Designing a minibinder for a Halomarina universal stress protein

The target is a universal stress protein from Halomarina sp. BND7.

Target sequence: MYDDILVPTDGSDEVATALTQAFELASTYDATVHALYVVDDNRGSSGLMGINDSDPLEPLQRRGQTAVEDIAKNARDVGVSVTTAVRRQTPHEGIRIYADERDVDLIVMSSRGNSGISRALFGSVTERVLRTTERPVLVVSRTNAIEASE

Starting binder sequence: SDFDDEAIEEAKKFIEEHEGEDIVVVPLFVRKKLKDGSTKRKFGEFPLNEEQTHEDLLKFMEELAQ

Co-folded model of the target and the binder:
Amino acid sequence: MYDDILVPTDGSDEVATALTQAFELASTYDATVHALYVVDDNRGSSGLMGINDSDPLEPLQRRGQTAVEDIAKNARDVGVSVTTAVRRQTPHEGIRIYADERDVDLIVMSSRGNSGISRALFGSVTERVLRTTERPVLVVSRTNAIEASE
Amino acid sequence: SDFDDEAIEEAKKFIEEHEGEDIVVVPLFVRKKLKDGSTKRKFGEFPLNEEQTHEDLLKFMEELAQ
């Protein structure tokens, strides 16, 4: 029985394929979808740390918040229970830690990440999650050039 | 034991072989303790299309978890 389904997002359109399946599963099991954005905390440390005392990850945090709130709107539109979260971590570790903290039953991810040029490639985050998590993972391939092609 | 590199490569090949289909779904379960005391991940592939419904996917996932 699935009660909690985790859908990580990087803010790109790639998450739409995973969300479609996650919403269908959540409707079937009456489960809660967890929309998670992980701010990669290595970007801030490699960038502009010596220029400004302000939080260098704050713009990414805001982008992540917008991304998960958009997912929450979509979930409410179709009657799916949703919670949102933004975390600061290495992306695959953030996913693993969140899944353990919330005892999620299933992780739903797309096969491709933000910069996938080839449909055959797993995104690096997806592959690392598959290699490290103890939770079931459903990988959904994006075939949705198909919306245009049939 | 850890997750088998072969399962990940098989999943990639499965996705490539079904390129152009509506949706290809690859369920993956982590760690099952086997009869000999070792631990192994289970892996399965399921092409979701017009002929196969979400009910069929759920049944497949439940069988794979056993």

Every structure and binding effect described here is predicted by computation, not measured.

Problem: The starting design is the first incumbent, or best binder so far. Its M61, in the second helix, rests against the target's Y2 and L106. What does M61→L do?

Solution: Computed binding holds level, and the incumbent stays. Leucine keeps Y2, adds a backbone hydrogen bond to it and trades L106 for L25. Either hydrophobic side chain seems to serve.

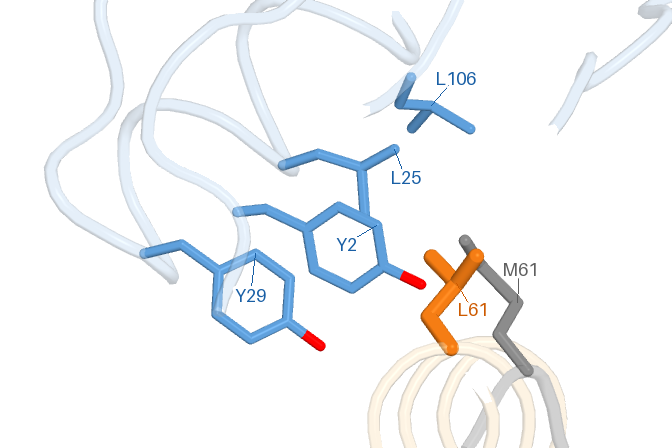
M61→L near target Y2, L25, Y29 and L106, with the old side chain gray, the new one orange and target residues blue. These views use one predicted model apiece and draw its polar contacts as dashes; some don't hold up in repeat predictions, and the text doesn't count them.

Problem: Binder V30, in the first strand, lies against target T133, E134 and R135, while L48 in the second strand grazes Q21. How does V30→A + L48→E fare?

Solution: The candidate comes out behind in the prediction, with no reliable placement on the target. Lost hydrophobic surface or the added charge could be responsible.

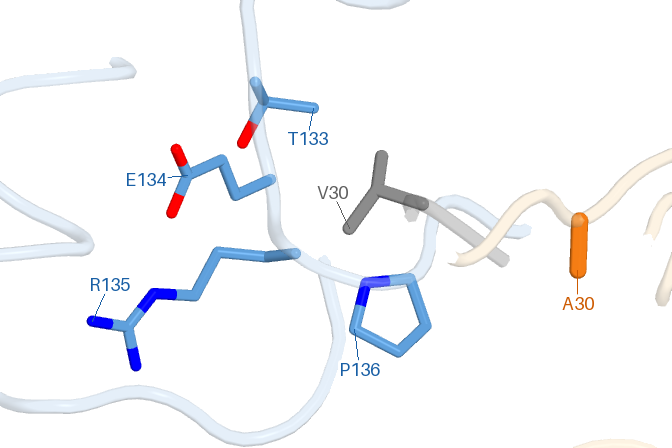
V30→A, overlaid on the incumbent's pose, near target T133, E134, R135 and P136.

Problem: The binder's loop residue I23 only brushes target Q21, V140, S141 and T143. Does I23→V matter?

Solution: The prediction hardly moves, so the incumbent remains. Valine makes no lasting contact, but isoleucine probably has little to lose in this pose.

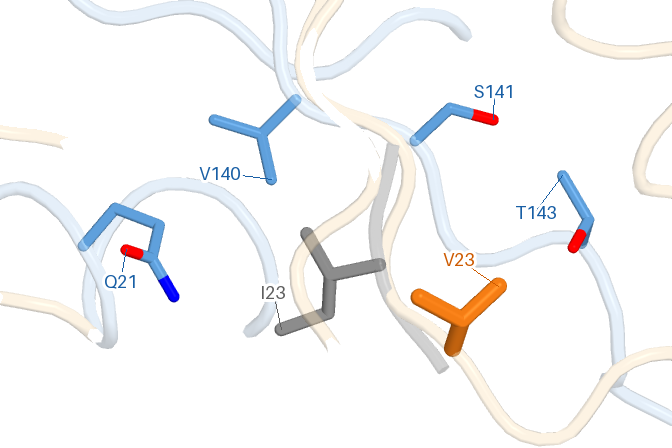
I23→V near target Q21, V140, S141 and T143.

Problem: Binder V26 pairs with target V139 through backbone hydrogen bonding, strand against strand. What follows from V26→W?

Solution: Computed binding goes down, and the bound arrangement becomes uncertain. Tryptophan may be too bulky to let the strands meet.

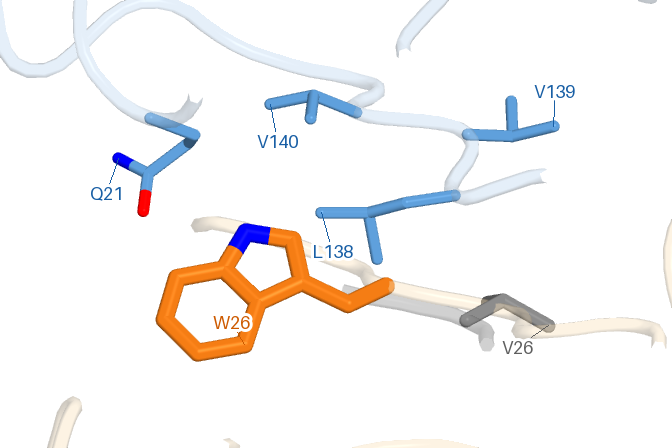
V26→W near target Q21, L138, V139 and V140.

Problem: D5, in the binder's first helix, forms a salt bridge with target R131. What about D5→W?

Solution: It falls behind in the prediction, yielding no dependable complex. An uncharged ring cannot form the salt bridge, which is a likely cause.

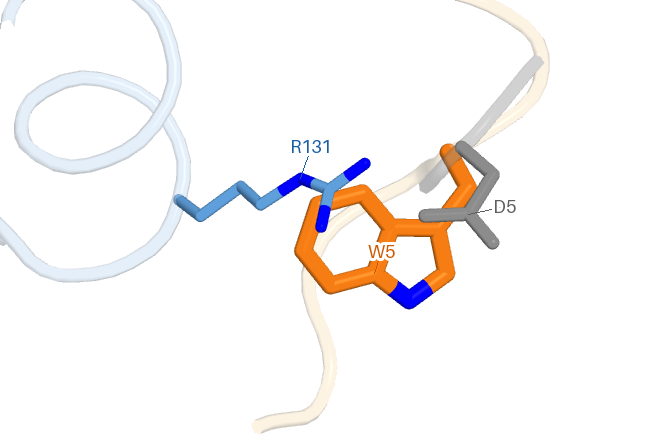
D5→W beside target R131.

Problem: L58, in the binder's second helix, nestles against target L25, T28 and Y29. How does L58→D compare?

Solution: Computed binding drops, and no convincing pose emerges. Aspartate presumably pays to shed water on this largely nonpolar patch, with no positive partner to compensate.

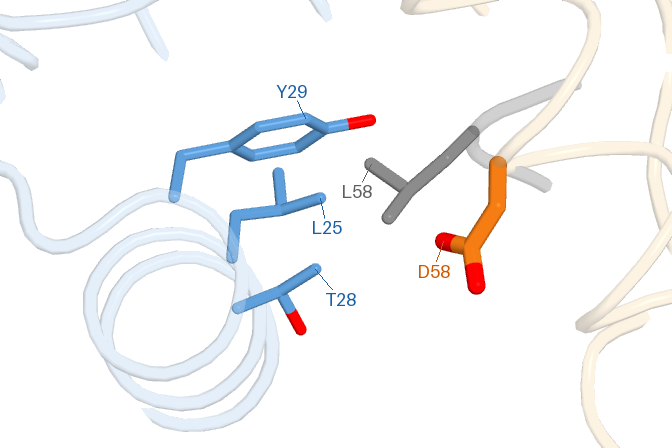
L58→D near target L25, T28 and Y29.

Problem: Binder V30 meets the target's T133 to R135 loop, and L58 meets L25, T28 and Y29. What happens with V30→I + L58→Y?

Solution: The incumbent stays ahead in the prediction, and the candidate cannot be placed with confidence. Both side chains grow, so crowding is plausible, though neither can be singled out.

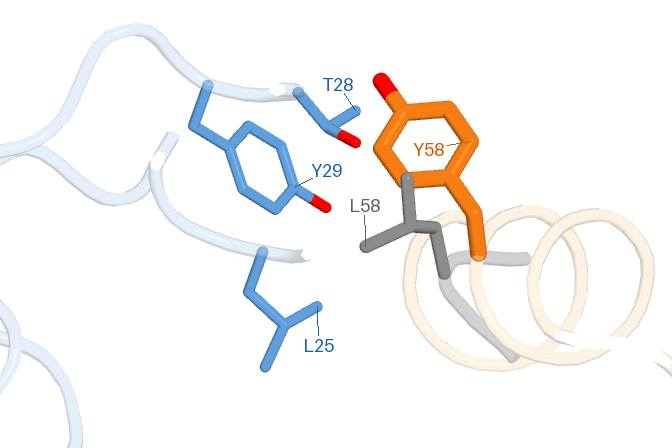
L58→Y, overlaid on the incumbent's pose, near target L25, T28 and Y29.

Problem: Binder I23 lightly touches target Q21, V140, S141 and T143. Does I23→H change anything?

Solution: Predicted binding is about the same, and the substitution is not kept. Histidine merely skims T143, again suggesting that this side chain contributes little in the present pose.

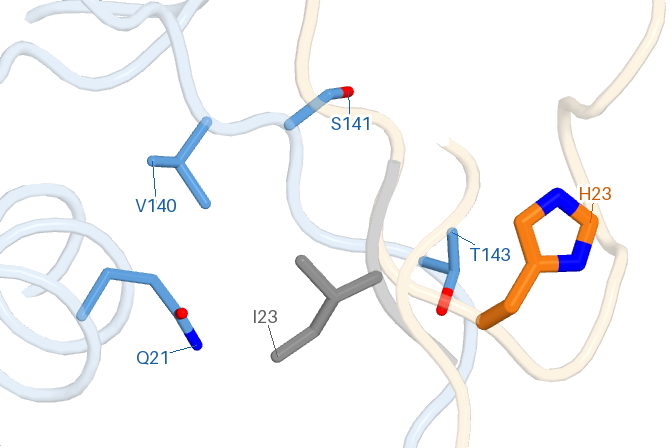
I23→H near target Q21, V140, S141 and T143.

Problem: Binder K12, in the first helix, leans on target F122 and forms a salt bridge with E127. The binder's loop residue E19 forms another with R119. What comes of K12→R + E19→G?

Solution: Computed binding goes down, leaving the pose in doubt. Arginine keeps the charge but changes shape, while glycine removes a charge and may loosen the loop. Either could be the cause.

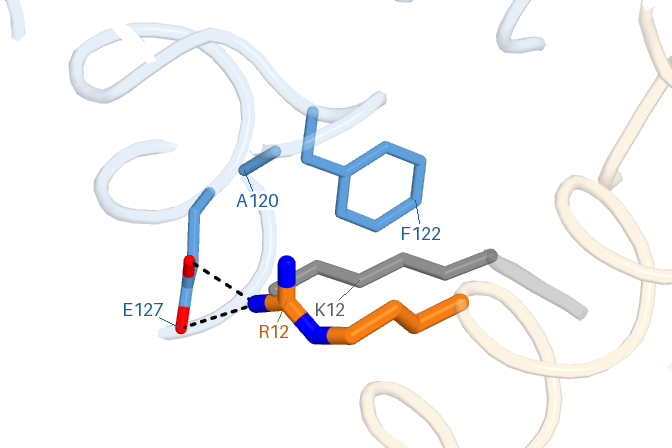
K12→R near target A120, F122 and E127.

Problem: P27, within the binder's first strand, sits against target L138. What is the effect of P27→A?

Solution: The candidate comes out ahead in the prediction and becomes the incumbent. A27 pairs its backbone with target V139, previously the partner of binder V26. V26 now touches target V140, and binder I23 gains backbone pairing with T143. Alanine supplies the backbone NH that proline lacks, apparently letting the strand slide by one residue into a better register.

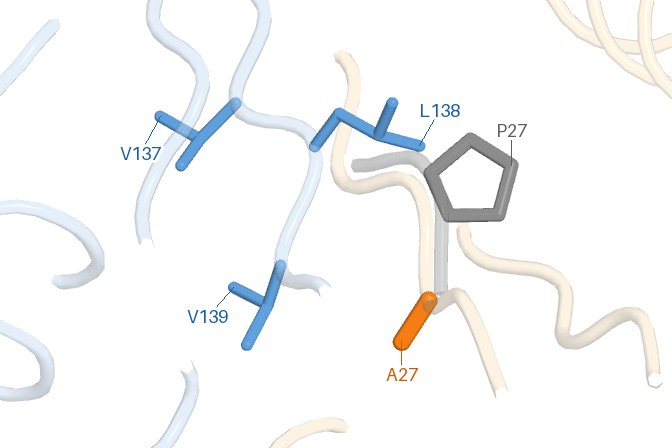
P27→A near target V137, L138 and V139.

Problem: In this incumbent, the binder's loop residue E19 just reaches target R112 and T143, and E21 just reaches T143 and N144. How does E19→T + E21→H do?

Solution: Computed binding is essentially unchanged, and neither substitution is retained. Both new residues still only graze T143, and histidine also N144, so these charges seem dispensable here.

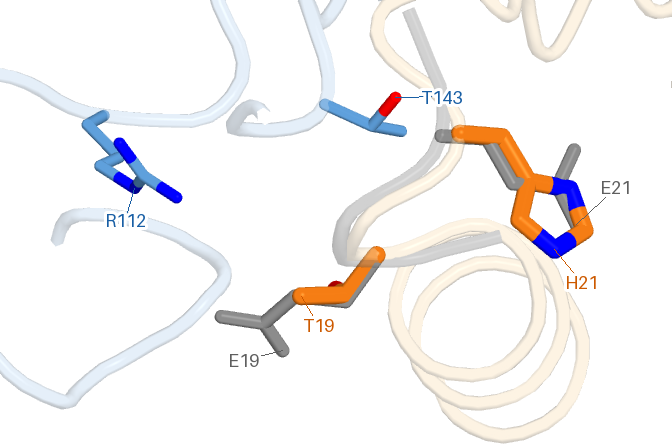
E19→T + E21→H near target R112 and T143.

Problem: Binder E19 has only glancing contact with target R112 and T143, and V24, in the first strand, touches T17. What does E19→L + V24→I bring?

Solution: Computed binding goes up by a wide margin, making this the incumbent. L19 settles against target T143 and I146, I24 reaches R142 as well as T17, and binder D22 meets N144. Added hydrophobic surface probably helps, but the credit cannot be divided between the substitutions.

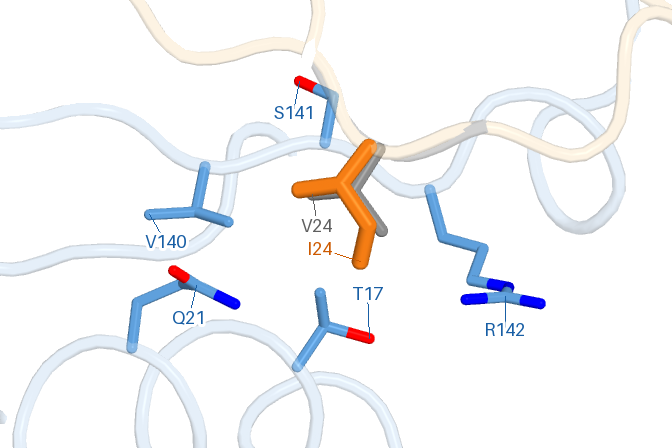
V24→I near target T17, Q21, V140, S141 and R142.

Problem: Binder F29, in the first strand, covers target L130 and V139 and pairs its backbone with V137. How does F29→R turn out?

Solution: It comes out behind in the prediction. Arginine keeps L130 and the pairing, and hydrogen bonds to the backbone of target L130, T133 and R135. However, it loses V139, and binder R31 loses its bond to L130. The polar gains seem a poor exchange for a ring on hydrophobic surface.

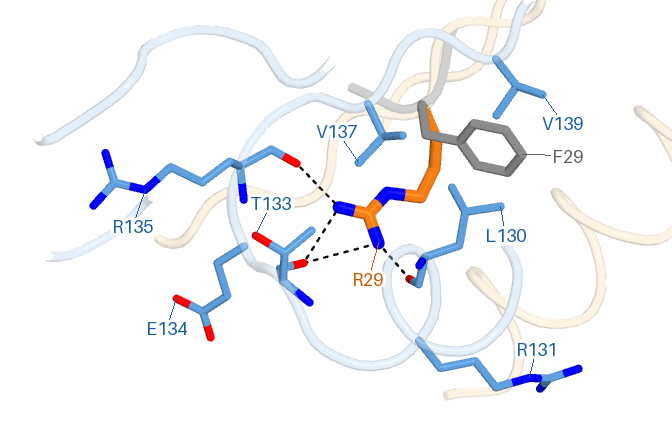
F29→R near target L130, T133, R135, V137 and V139.

Problem: Binder I23 now hydrogen bonds through its backbone to target T143. What does I23→V do in this setting?

Solution: Computed binding declines, although the same substitution was neutral earlier. Valine keeps the bonds and lies against T143, while binder E21 gains bonds to T143 and N144, and D22 loses its N144 contact. These contacts do not clearly explain the result.

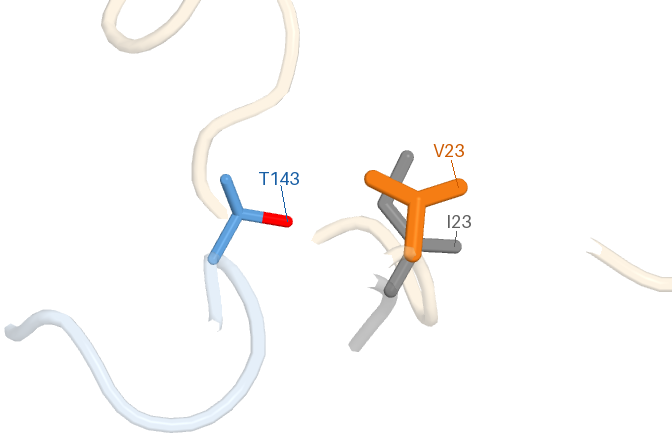
I23→V beside target T143.

Problem: Binder V25, in the first strand, pairs with the backbone of target S141 and rests on T143. Binder L48 grazes Q21. What is the verdict on V25→N + L48→Y?

Solution: The candidate lands far behind in the prediction. N25 keeps the pairing but loses T143, while Y48 touches target T20 and hydrogen bonds to E24. Binder R31 also loses its bond to L130. Asparagine favors strands less than valine does, a possible cause, but tyrosine may share the blame.

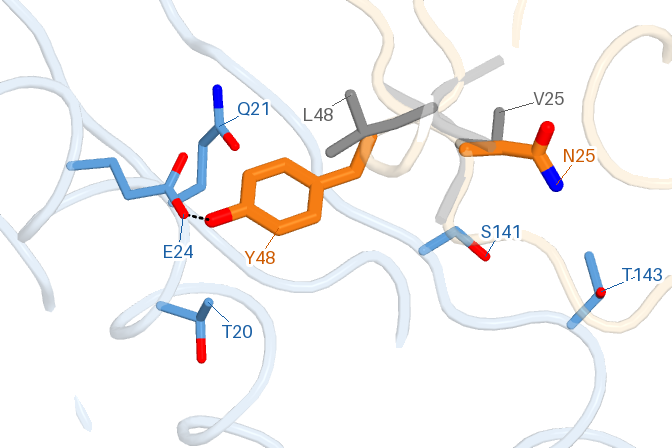
V25→N + L48→Y near target T20, Q21, E24, S141 and T143.

Problem: Binder V26 lies against target L138 and V140, and H54, in the second helix, against E24. Where does V26→H + H54→F lead?

Solution: Computed binding goes up, and the candidate takes over as incumbent. H26 keeps L138 and trades V140 for a hydrogen bond and close contact with target Q21. F54 touches L25 as well as E24. Either may supply the gain. Position 26 accepts a ring here, perhaps because histidine is smaller than tryptophan or because the register has shifted.

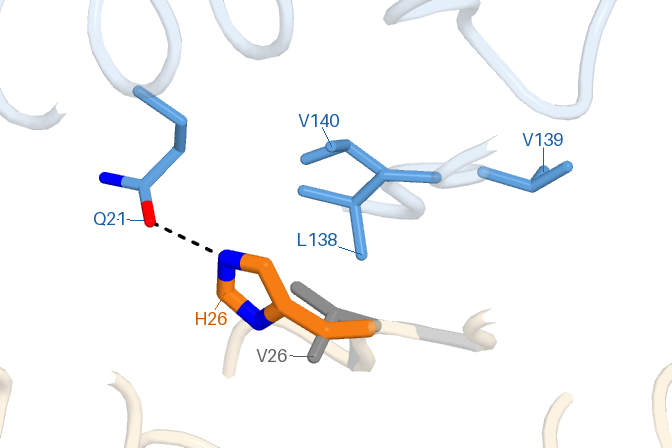
V26→H near target Q21, L138, V139 and V140.

The best design overall carries E19→L + V24→I + V26→H + P27→A + H54→F. It comes out far ahead of the start in the prediction, with a confidently modelled interface.

Final binder sequence: SDFDDEAIEEAKKFIEEHLGEDIIVHALFVRKKLKDGSTKRKFGEFPLNEEQTFEDLLKFMEELAQ

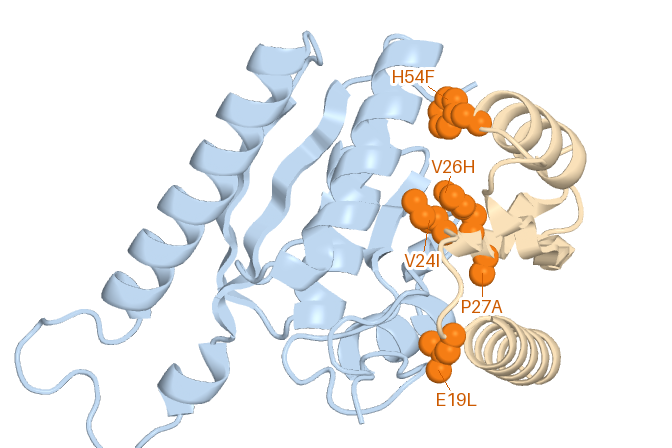
The final complex, with the target pale blue, the binder pale orange and the side chains that differ from the start as orange spheres.

The predictions favor a binder that extends the target's sheet, with binder V25, A27 and F29 pairing with target S141, V139 and V137, and the preceding loop bonding to T143 and N144. Position 27 does better with a free backbone NH, and position 29 with a hydrophobic ring over L130 and V139. Leucine at 19 with isoleucine at 24 is favored as a pair, although L19's contacts do not persist in the final model. So is histidine at 26, facing target Q21, with phenylalanine at 54.

On one flank, binder I8, A11, K12 and I15 surround target F122, while D5, K12 and E16 offer opposite charges to target R131, E127 and R119. On the other, the target's Y2, L25, T28 and Y29 suit medium-sized hydrophobic side chains at binder positions 58 and 61.

The predictions disfavor proline at 27, arginine at 29, aspartate at 58, asparagine at 25 combined with tyrosine at 48, and, at least in the starting pose, tryptophan at 5 or 26. Once the loop engages T143, they prefer isoleucine to valine at 23.